Researcher: The starting design is a 63-residue minibinder: MTRQETIDMFTIFLEVKFDIVKANPTKGNKKYMGKVIKKAYDGSTEEEQEIFIKLLAEQIAKN

Its target is a HEAT repeat domain-containing protein from Desulfuromonadales: MPCQIPGRFARSLRIRSTRQSEWGKEPMLQQRKEGLKKALNDSDAGVRAAASRALDDLEALDELEHLLVAAEGGERGIRVKALFALERIRSPRVFPVLLKALEDEDADIRAAATQVLGSKHHPKTLSSLVKRLKDSAPAVRVHAVTALGSFADNRLVPYLAALLRAEDDVLACEAIRSLARIGDPSATPHLLEALEDSRPKIRAAAATALGELDV

Backbone model:
Amino acid sequence: MPCQIPGRFARSLRIRSTRQSEWGKEPMLQQRKEGLKKALNDSDAGVRAAASRALDDLEALDELEHLLVAAEGGERGIRVKALFALERIRSPRVFPVLLKALEDEDADIRAAATQVLGSKHHPKTLSSLVKRLKDSAPAVRVHAVTALGSFADNRLVPYLAALLRAEDDVLACEAIRSLARIGDPSATPHLLEALEDSRPKIRAAAATALGELDV
Amino acid sequence: MTRQETIDMFTIFLEVKFDIVKANPTKGNKKYMGKVIKKAYDGSTEEEQEIFIKLLAEQIAKN
Repeated sequence: MPCQIPGRFARSLRIRSTRQSEWGKEPMLQQRKEGLKKALNDSDAGVRAAASRALDDLEALDELEHLLVAAEGGERGIRVKALFALERIRSPRVFPVLLKALEDEDADIRAAATQVLGSKHHPKTLSSLVKRLKDSAPAVRVHAVTALGSFADNRLVPYLAALLRAEDDVLACEAIRSLARIGDPSATPHLLEALEDSRPKIRAAAATALGELDV
Repeated sequence: MTRQETIDMFTIFLEVKFDIVKANPTKGNKKYMGKVIKKAYDGSTEEEQEIFIKLLAEQIAKN
């Protein structure tokens, strides 16, 4: 079975951690790395290859660990950057951090988490994203609607259809766009009714969405 | 999905709908929301329908 390391994504990340000492989770981690670095010069090629693979594994873990730590605490700008950096990480270890960030007191953190989870559209995160439809911040509610559209899951059609009548035009339009993104023709009756909405932006969005549904 | 996740999702779904009607309680909005509720119910499994009815009754009692 091949050793799979997400090192490509982890190494390309530019997270400025304030503390390299976070490697101290295991008391001997630095000593392990130093021993492996010496082994890169071993006289046996098999030892050199094993040391190289082990160092790559440890480096990928360190990069992921720094990113997860940065996403959970510290200054808001750093947290937001770290959360968006998790978007390209395929490790399932990102999900607990992202799901916790959905409940953060800061709306910018909740918005970033909502967007990143939407781009991943993992089925087990769906119920948590649906909860953001009642977020106190209007922007987070809109991001939640966008995220739901990314799932391409026709069970979401009734959830989004309810929002077509929301007083917030931005939210209602985004719900229409998300229905179009899902593409399920079961949205047709809802979009036909939206063609008669008193608001011109809603009527225009509904017409566009009707042209985009699957046939 | 777990039973609790289903309860949470249906709770949010119903709360959003009732909030929209409460904010603008026209006859048209009430009728539309009723159609959306019925479609979600009809598209659910038997077990989910049991949960849905309980939660719907709770929302009606609140509003």

How does the binder sit?

Modeller: The structures and binding changes here are all computational predictions, not experimental observations. The binder lays two helices across a mostly helical surface. On its first helix, Met9, Ile12, Phe13, Val16 and Ile20 form a nonpolar stripe over target residues including Val130, Tyr159 and Leu163. Alongside, binder Asp8, Glu15 and Asp19 pair with target lysines. The second helix covers the target from Pro158 to Arg165 and reaches its His190 and Glu193.

Researcher: Call the best design so far the template, and compare each mutant with it. Estimate whether Asn29Tyr improves, impairs or maintains binding.

Modeller: It likely impairs binding severely. Asn29, on the binder's second helix, hydrogen bonds to target Arg165. The mutant has no reliable placement on the target, so its contacts are unknown. A bulky ring probably cannot put its hydroxyl where the short amide made that bond.

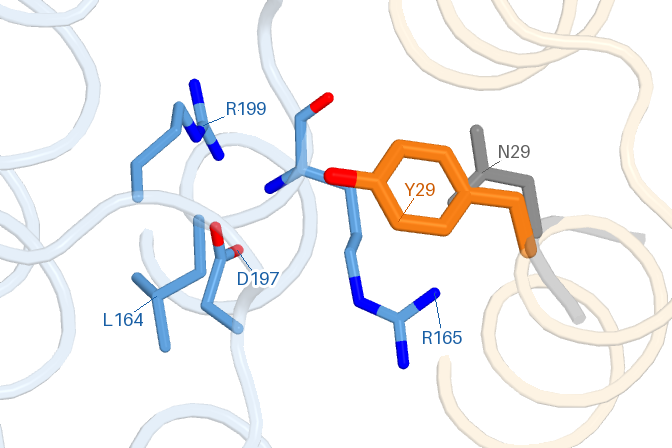
Asn29Tyr laid onto the template's pose near target Leu164, Arg165, Asp197 and Arg199, with the old side chain gray, the new one orange and target residues blue. Dashes in these pictures mark polar contacts in a single prediction; only those that persist from model to model count as bonds in the text.

Researcher: Rate Met9Trp: helps, hurts or neutral?

Modeller: It is predicted to hurt badly. Binder Met9 nestles among target Leu126, Ser127, Val130 and Tyr159, and with tryptophan no dependable complex emerges. Methionine can bend to fit an uneven surface, whereas the rigid indole may be too large for this one.

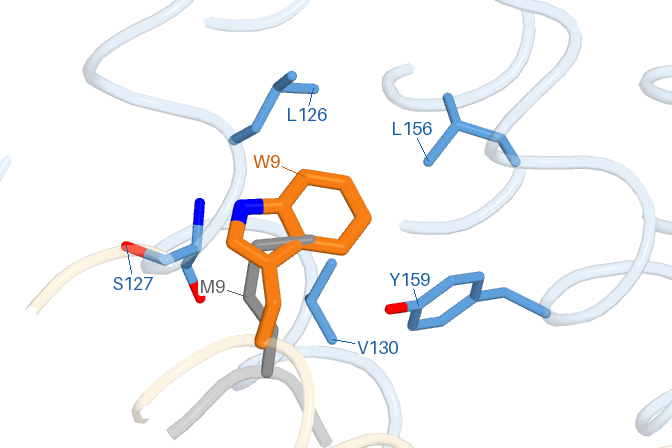
Met9Trp among target Leu126, Ser127, Val130, Leu156 and Tyr159.

Researcher: Would the Val16Glu mutant outcompete the template for the target?

Modeller: No, it is expected to lose by a wide margin. Val16, in the binder's nonpolar stripe, rests against target Lys134 and Leu163. The mutant's position is uncertain. Although glutamate could in principle pair with the lysine, partly burying a charge beside leucine probably costs more than that would return.

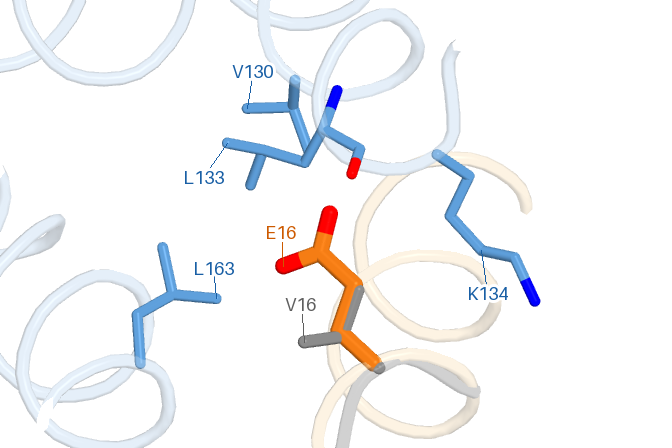
Val16Glu laid onto the template's pose, with target Val130, Leu133, Lys134 and Leu163.

Researcher: Is the Ile20Leu mutant worse at binding than the template?

Modeller: Yes, far worse in the prediction. Ile20, late in the binder's first helix, fits against target Leu163, Arg165 and Ala166. Leucine has the same size and is also nonpolar, yet it gives no trustworthy bound arrangement. That suggests it matters where the side chain branches.

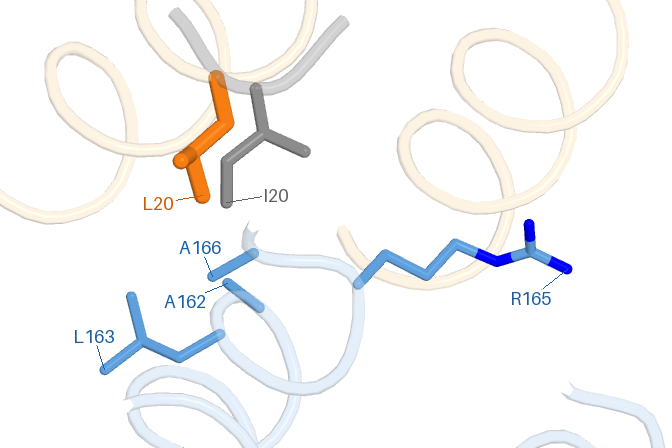
Ile20Leu beside target Ala162, Leu163, Arg165 and Ala166.

Researcher: I'm thinking about Gly28Pro for the binder. Worth it?

Modeller: Probably not; binding is predicted to fall. Gly28, on the binder's second helix, only grazes target Arg165, and the mutant's docking is unresolved. So slight a contact explains little, but proline's constrained backbone may disturb the helix next to binder Asn29.

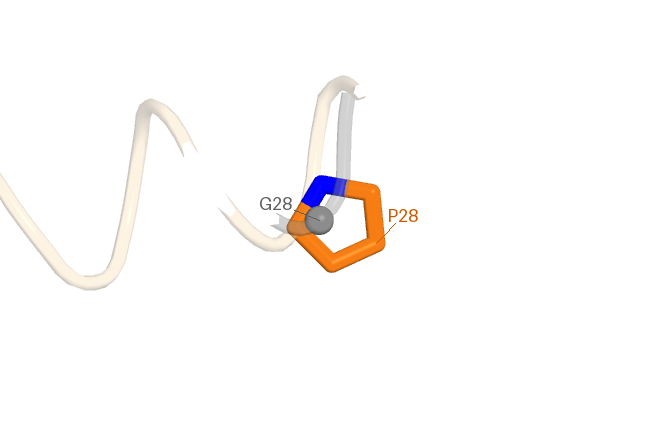
Gly28Pro, with no target residue close enough to be drawn.

Researcher: Does Met33Leu improve, impair or maintain binding?

Modeller: It likely impairs it. Met33 extends from the binder's second helix to target Ala162 and Arg165. The leucine version cannot be placed with confidence. Its shorter, forked side chain may be unable to follow that surface as methionine does.

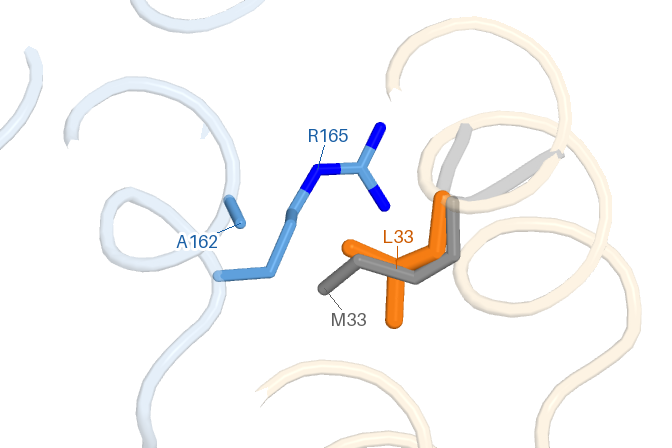
Met33Leu next to target Ala162 and Arg165.

Researcher: How would you rate Met9Ala: helpful, harmful or neutral?

Modeller: Very harmful, by the prediction. No convincing complex forms, and a methyl group could hardly span target Leu126, Ser127, Val130 and Tyr159 as binder Met9 does. Since tryptophan also fares badly, I infer that this space needs filling, but by something of suitable size and shape.

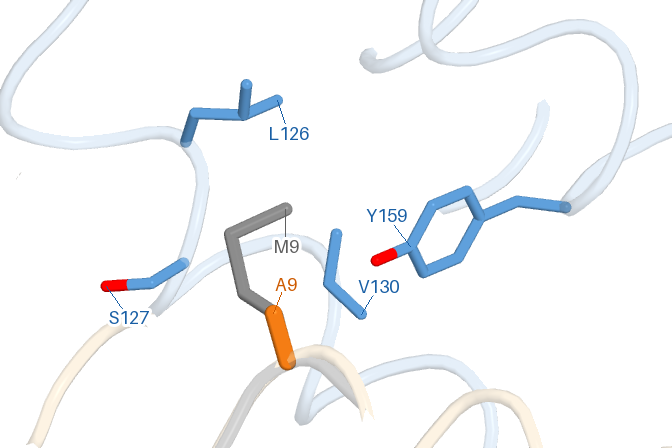
Met9Ala laid onto the template's pose, with target Leu126, Ser127, Val130 and Tyr159.

Researcher: Would Asp8Pro beat the template in a contest for the target?

Modeller: No, it would be expected to lose heavily. Binder Asp8 lies against target Lys131 and forms a salt bridge with it, while the mutant has no settled placement. Proline removes the charge and also tends to disrupt helices, so either effect could be responsible.

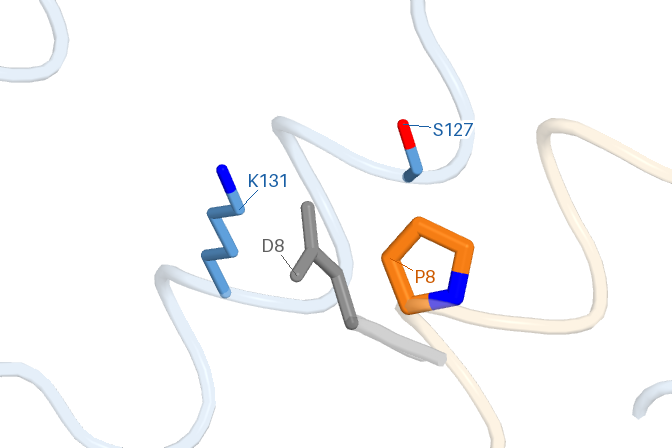
Asp8Pro near target Ser127 and Lys131.

Researcher: Does Phe10Asn bind less well than the template?

Modeller: Yes, its computed binding is much poorer. Phe10, on the binder's first helix, only brushes target Tyr159, and the mutant's contacts cannot be read reliably. The interface alone doesn't explain such a loss. The ring may support the binder's own fold, and asparagine is a poor helix former.

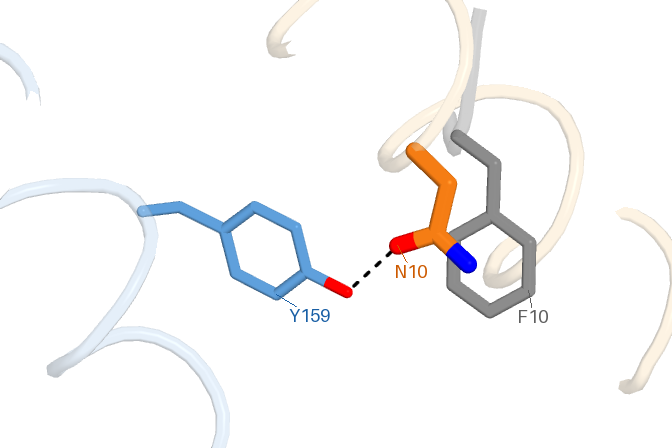
Phe10Asn beside target Tyr159.

Researcher: What about Asn24Tyr? Is that replacement worthwhile?

Modeller: Probably not; a steep fall in binding is predicted. Asn24 sits in a binder loop, in marginal contact with target Glu167, and tyrosine leaves the complex ill-defined. Here too the contacts offer little explanation, though asparagine can adopt turn geometries that suit tyrosine less well.

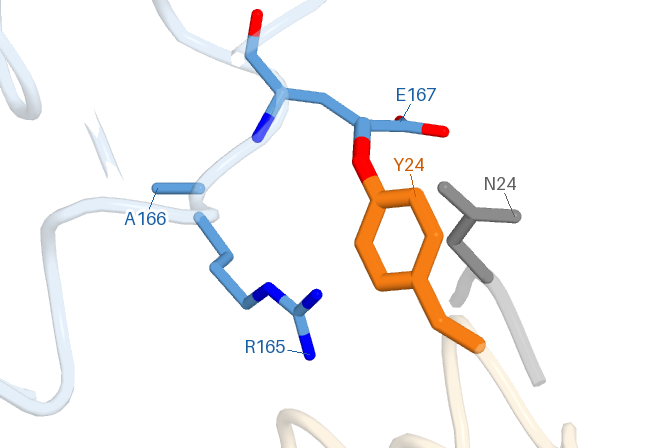
Asn24Tyr near target Arg165, Ala166 and Glu167.

Researcher: Estimate the effect of Ile20Glu: is binding improved, impaired or maintained?

Modeller: Likely impaired, and greatly. Binder Ile20 offers a nonpolar surface to target Leu163, Arg165 and Ala166. With glutamate there is no credible docking, so nothing supports a salt bridge to the arginine. The spot seems to need a close nonpolar fit despite the nearby positive charge.

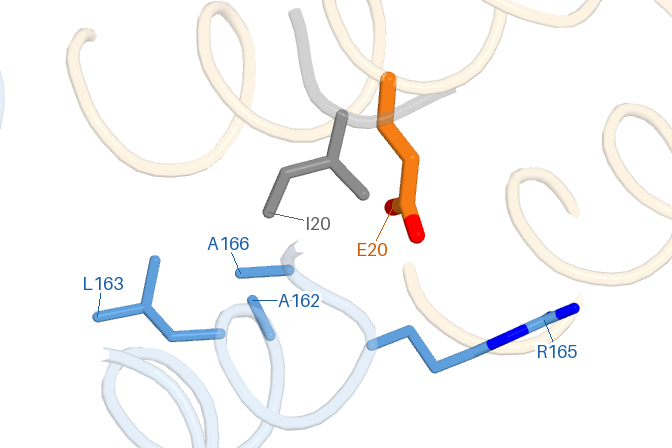
Ile20Glu among target Ala162, Leu163, Arg165 and Ala166.

Researcher: Rate Ile20Asp: does it help, hurt or make no difference?

Modeller: It hurts a great deal in the prediction. The same contacts with target Leu163, Arg165 and Ala166 are at stake, and the mutant's position is again unclear. Aspartate is both short and charged. Charge cannot be the whole story at this position, because leucine loses too, so isoleucine's shape probably counts.

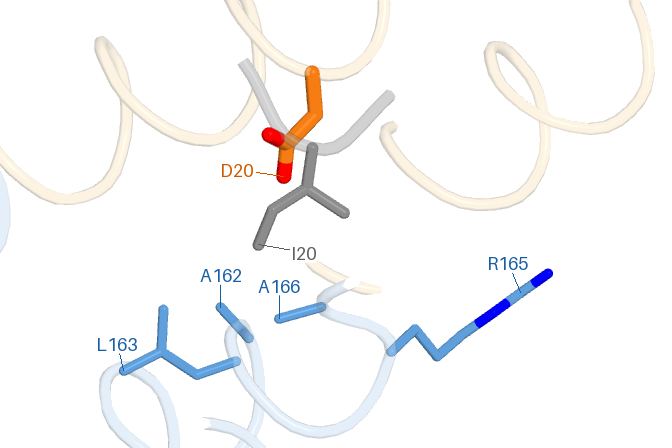
Ile20Asp with target Ala162, Leu163, Arg165 and Ala166.

Researcher: Would the Asp8Trp mutant outcompete the template?

Modeller: No, it is predicted to fall far behind. Tryptophan cannot keep binder Asp8's salt bridge to target Lys131, and no reliable alternative arrangement appears. Proline and tryptophan are very different, but both remove the negative charge, which points to that pairing as important.

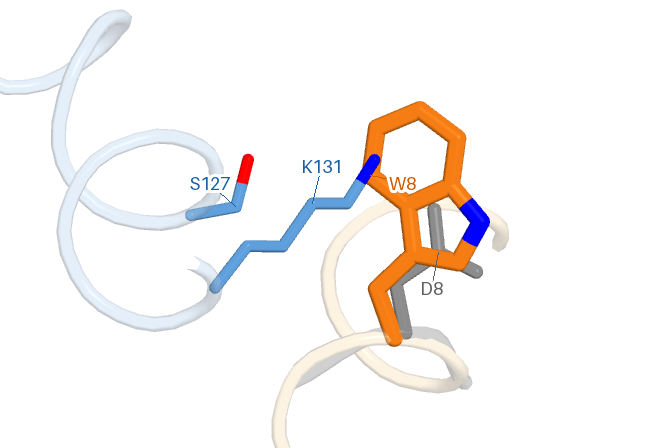
Asp8Trp laid onto the template's pose, near target Ser127 and Lys131.

Researcher: Is the Lys39Gln mutant worse at binding than the template?

Modeller: No, it is predicted to be far better, and it becomes the template. Lys39, on the binder's second helix, scarcely reaches target Ser186 and His190, whereas glutamine hydrogen bonds to both. Its neutral amide can donate and accept hydrogen bonds, which probably suits this polar pair better than lysine, a donor only.

Nearby, binder Tyr32 now rests against target His190, and binder Val36 against target Ala162. On the first helix, Val16 loses touch with target Leu163. The benefit may therefore include a closer fit of the second helix.

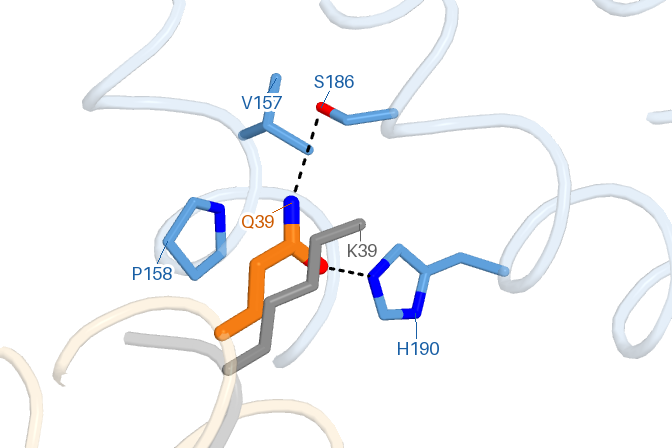
Lys39Gln with target Val157, Pro158, Ser186 and His190.

Researcher: With Gln39 in place, is Tyr32Arg worth making?

Modeller: Probably not; predicted binding drops sharply. Binder Tyr32 hydrogen bonds to target His190 and the backbone of target Ala161, and lies against both, as well as the target's Arg165 and Glu193. The mutant cannot be positioned with any certainty. Arginine might pair with the glutamate, but it lacks the ring and its precisely held hydroxyl, and target Arg165 could repel it.

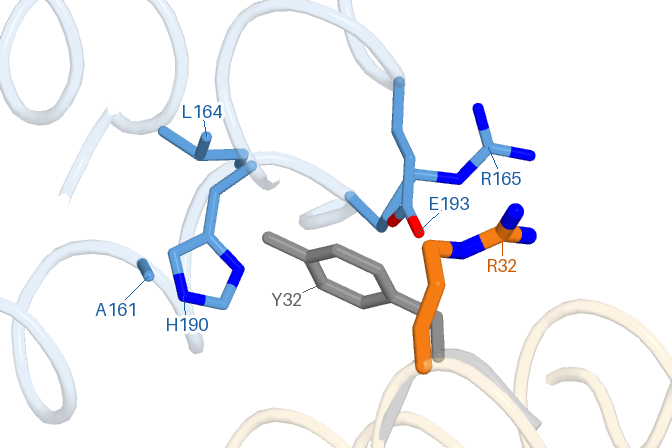
Tyr32Arg among target Ala161, Leu164, Arg165, His190 and Glu193.

Researcher: Would you expect Val21Leu to improve, impair or maintain binding?

Modeller: It likely maintains it. Neither valine nor leucine makes a lasting target contact from this position on the binder's first helix, which fits the lack of effect. The template keeps Val21.

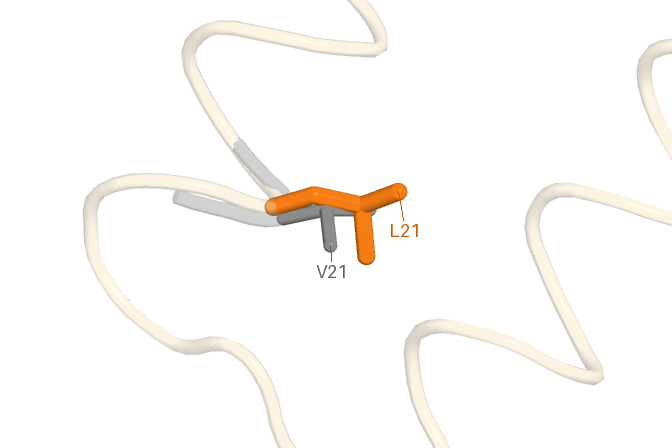
Val21Leu, with no target residue near enough to be shown.

Researcher: Rate Lys17Val: helps, hurts or neutral?

Modeller: It is predicted to help greatly, and it joins Gln39 in the template. Binder Lys17 meets target Ala162 in the starting design but has no persistent contact once Gln39 is present. Valine itself only skims that alanine. Elsewhere on the first helix, the backbone of Met9 gains a hydrogen bond to target Tyr159, and binder Val16 regains target Leu163. The gain may be indirect, with a compact nonpolar side chain letting the helix settle better than a long charged one does.

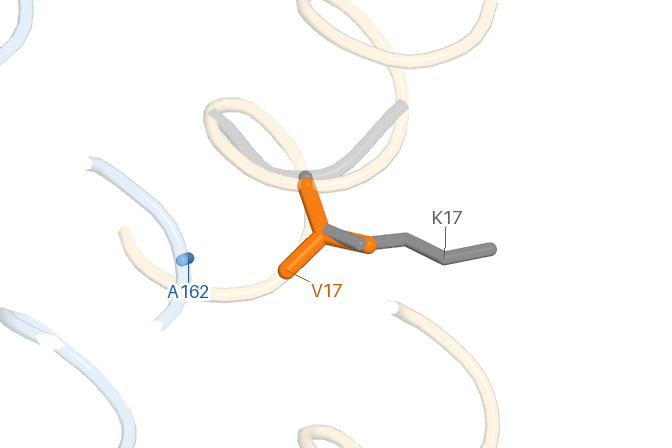
Lys17Val beside target Ala162.

Researcher: Would Phe13Ala outcompete this template?

Modeller: No, it is expected to lose. Binder Phe13 covers target Pro158 and Tyr159, while alanine reaches only the tyrosine. The hydrogen bond from binder Met9's backbone to that tyrosine also disappears. Binder Gln39 picks up contact with target Pro158, but apparently not enough to make up for the missing ring.

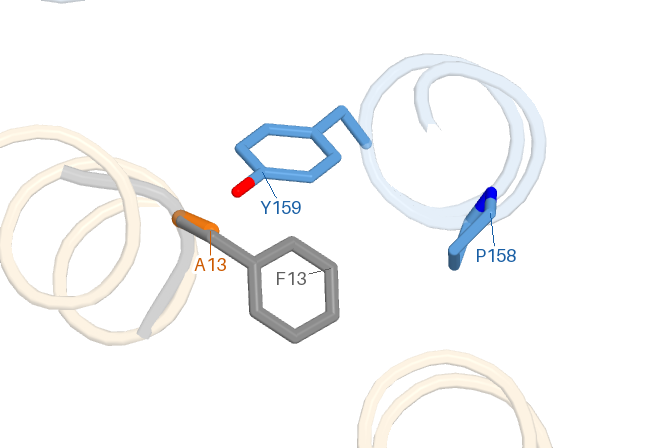
Phe13Ala next to target Pro158 and Tyr159.

Researcher: Which design comes out best overall?

Modeller: The Lys17Val/Lys39Gln mutant, which has a confidently modelled interface and far better predicted binding than the start. Its sequence is: MTRQETIDMFTIFLEVVFDIVKANPTKGNKKYMGKVIKQAYDGSTEEEQEIFIKLLAEQIAKN

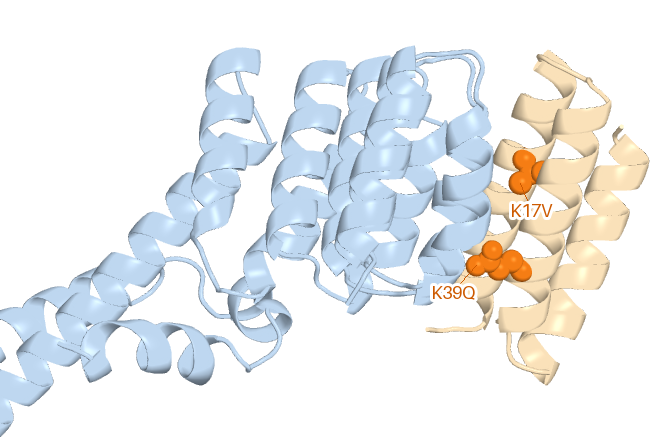
The whole final complex, with the target pale blue, the binder pale orange and the Lys17Val/Lys39Gln side chains as orange spheres.

Researcher: What does this target want from a binder?

Modeller: On the binder's first helix, the predictions favor a closely fitted nonpolar stripe: flexible methionine at 9, an aromatic ring at 13, valine at 16 and isoleucine at 20, with valine preferred to lysine at 17. Acidic side chains border it, with Asp8 facing target Lys131. Binder Glu15 and Asp19 pair with target Lys134, though no replacement tests them.

On the second helix, they favor methionine at 33 and well-placed hydrogen bonding groups: Asn29 for target Arg165, Tyr32 for target Ala161 and His190, and Gln39 for target Ser186 and His190.

They argue against acids at binder positions 16 and 20, much larger or smaller residues at 9, proline at 8 or 28, and assuming that leucine can stand in for isoleucine or methionine at the interface. They also favor keeping binder Phe10 and Asn24, since a residue that hardly meets the target can still be costly to replace.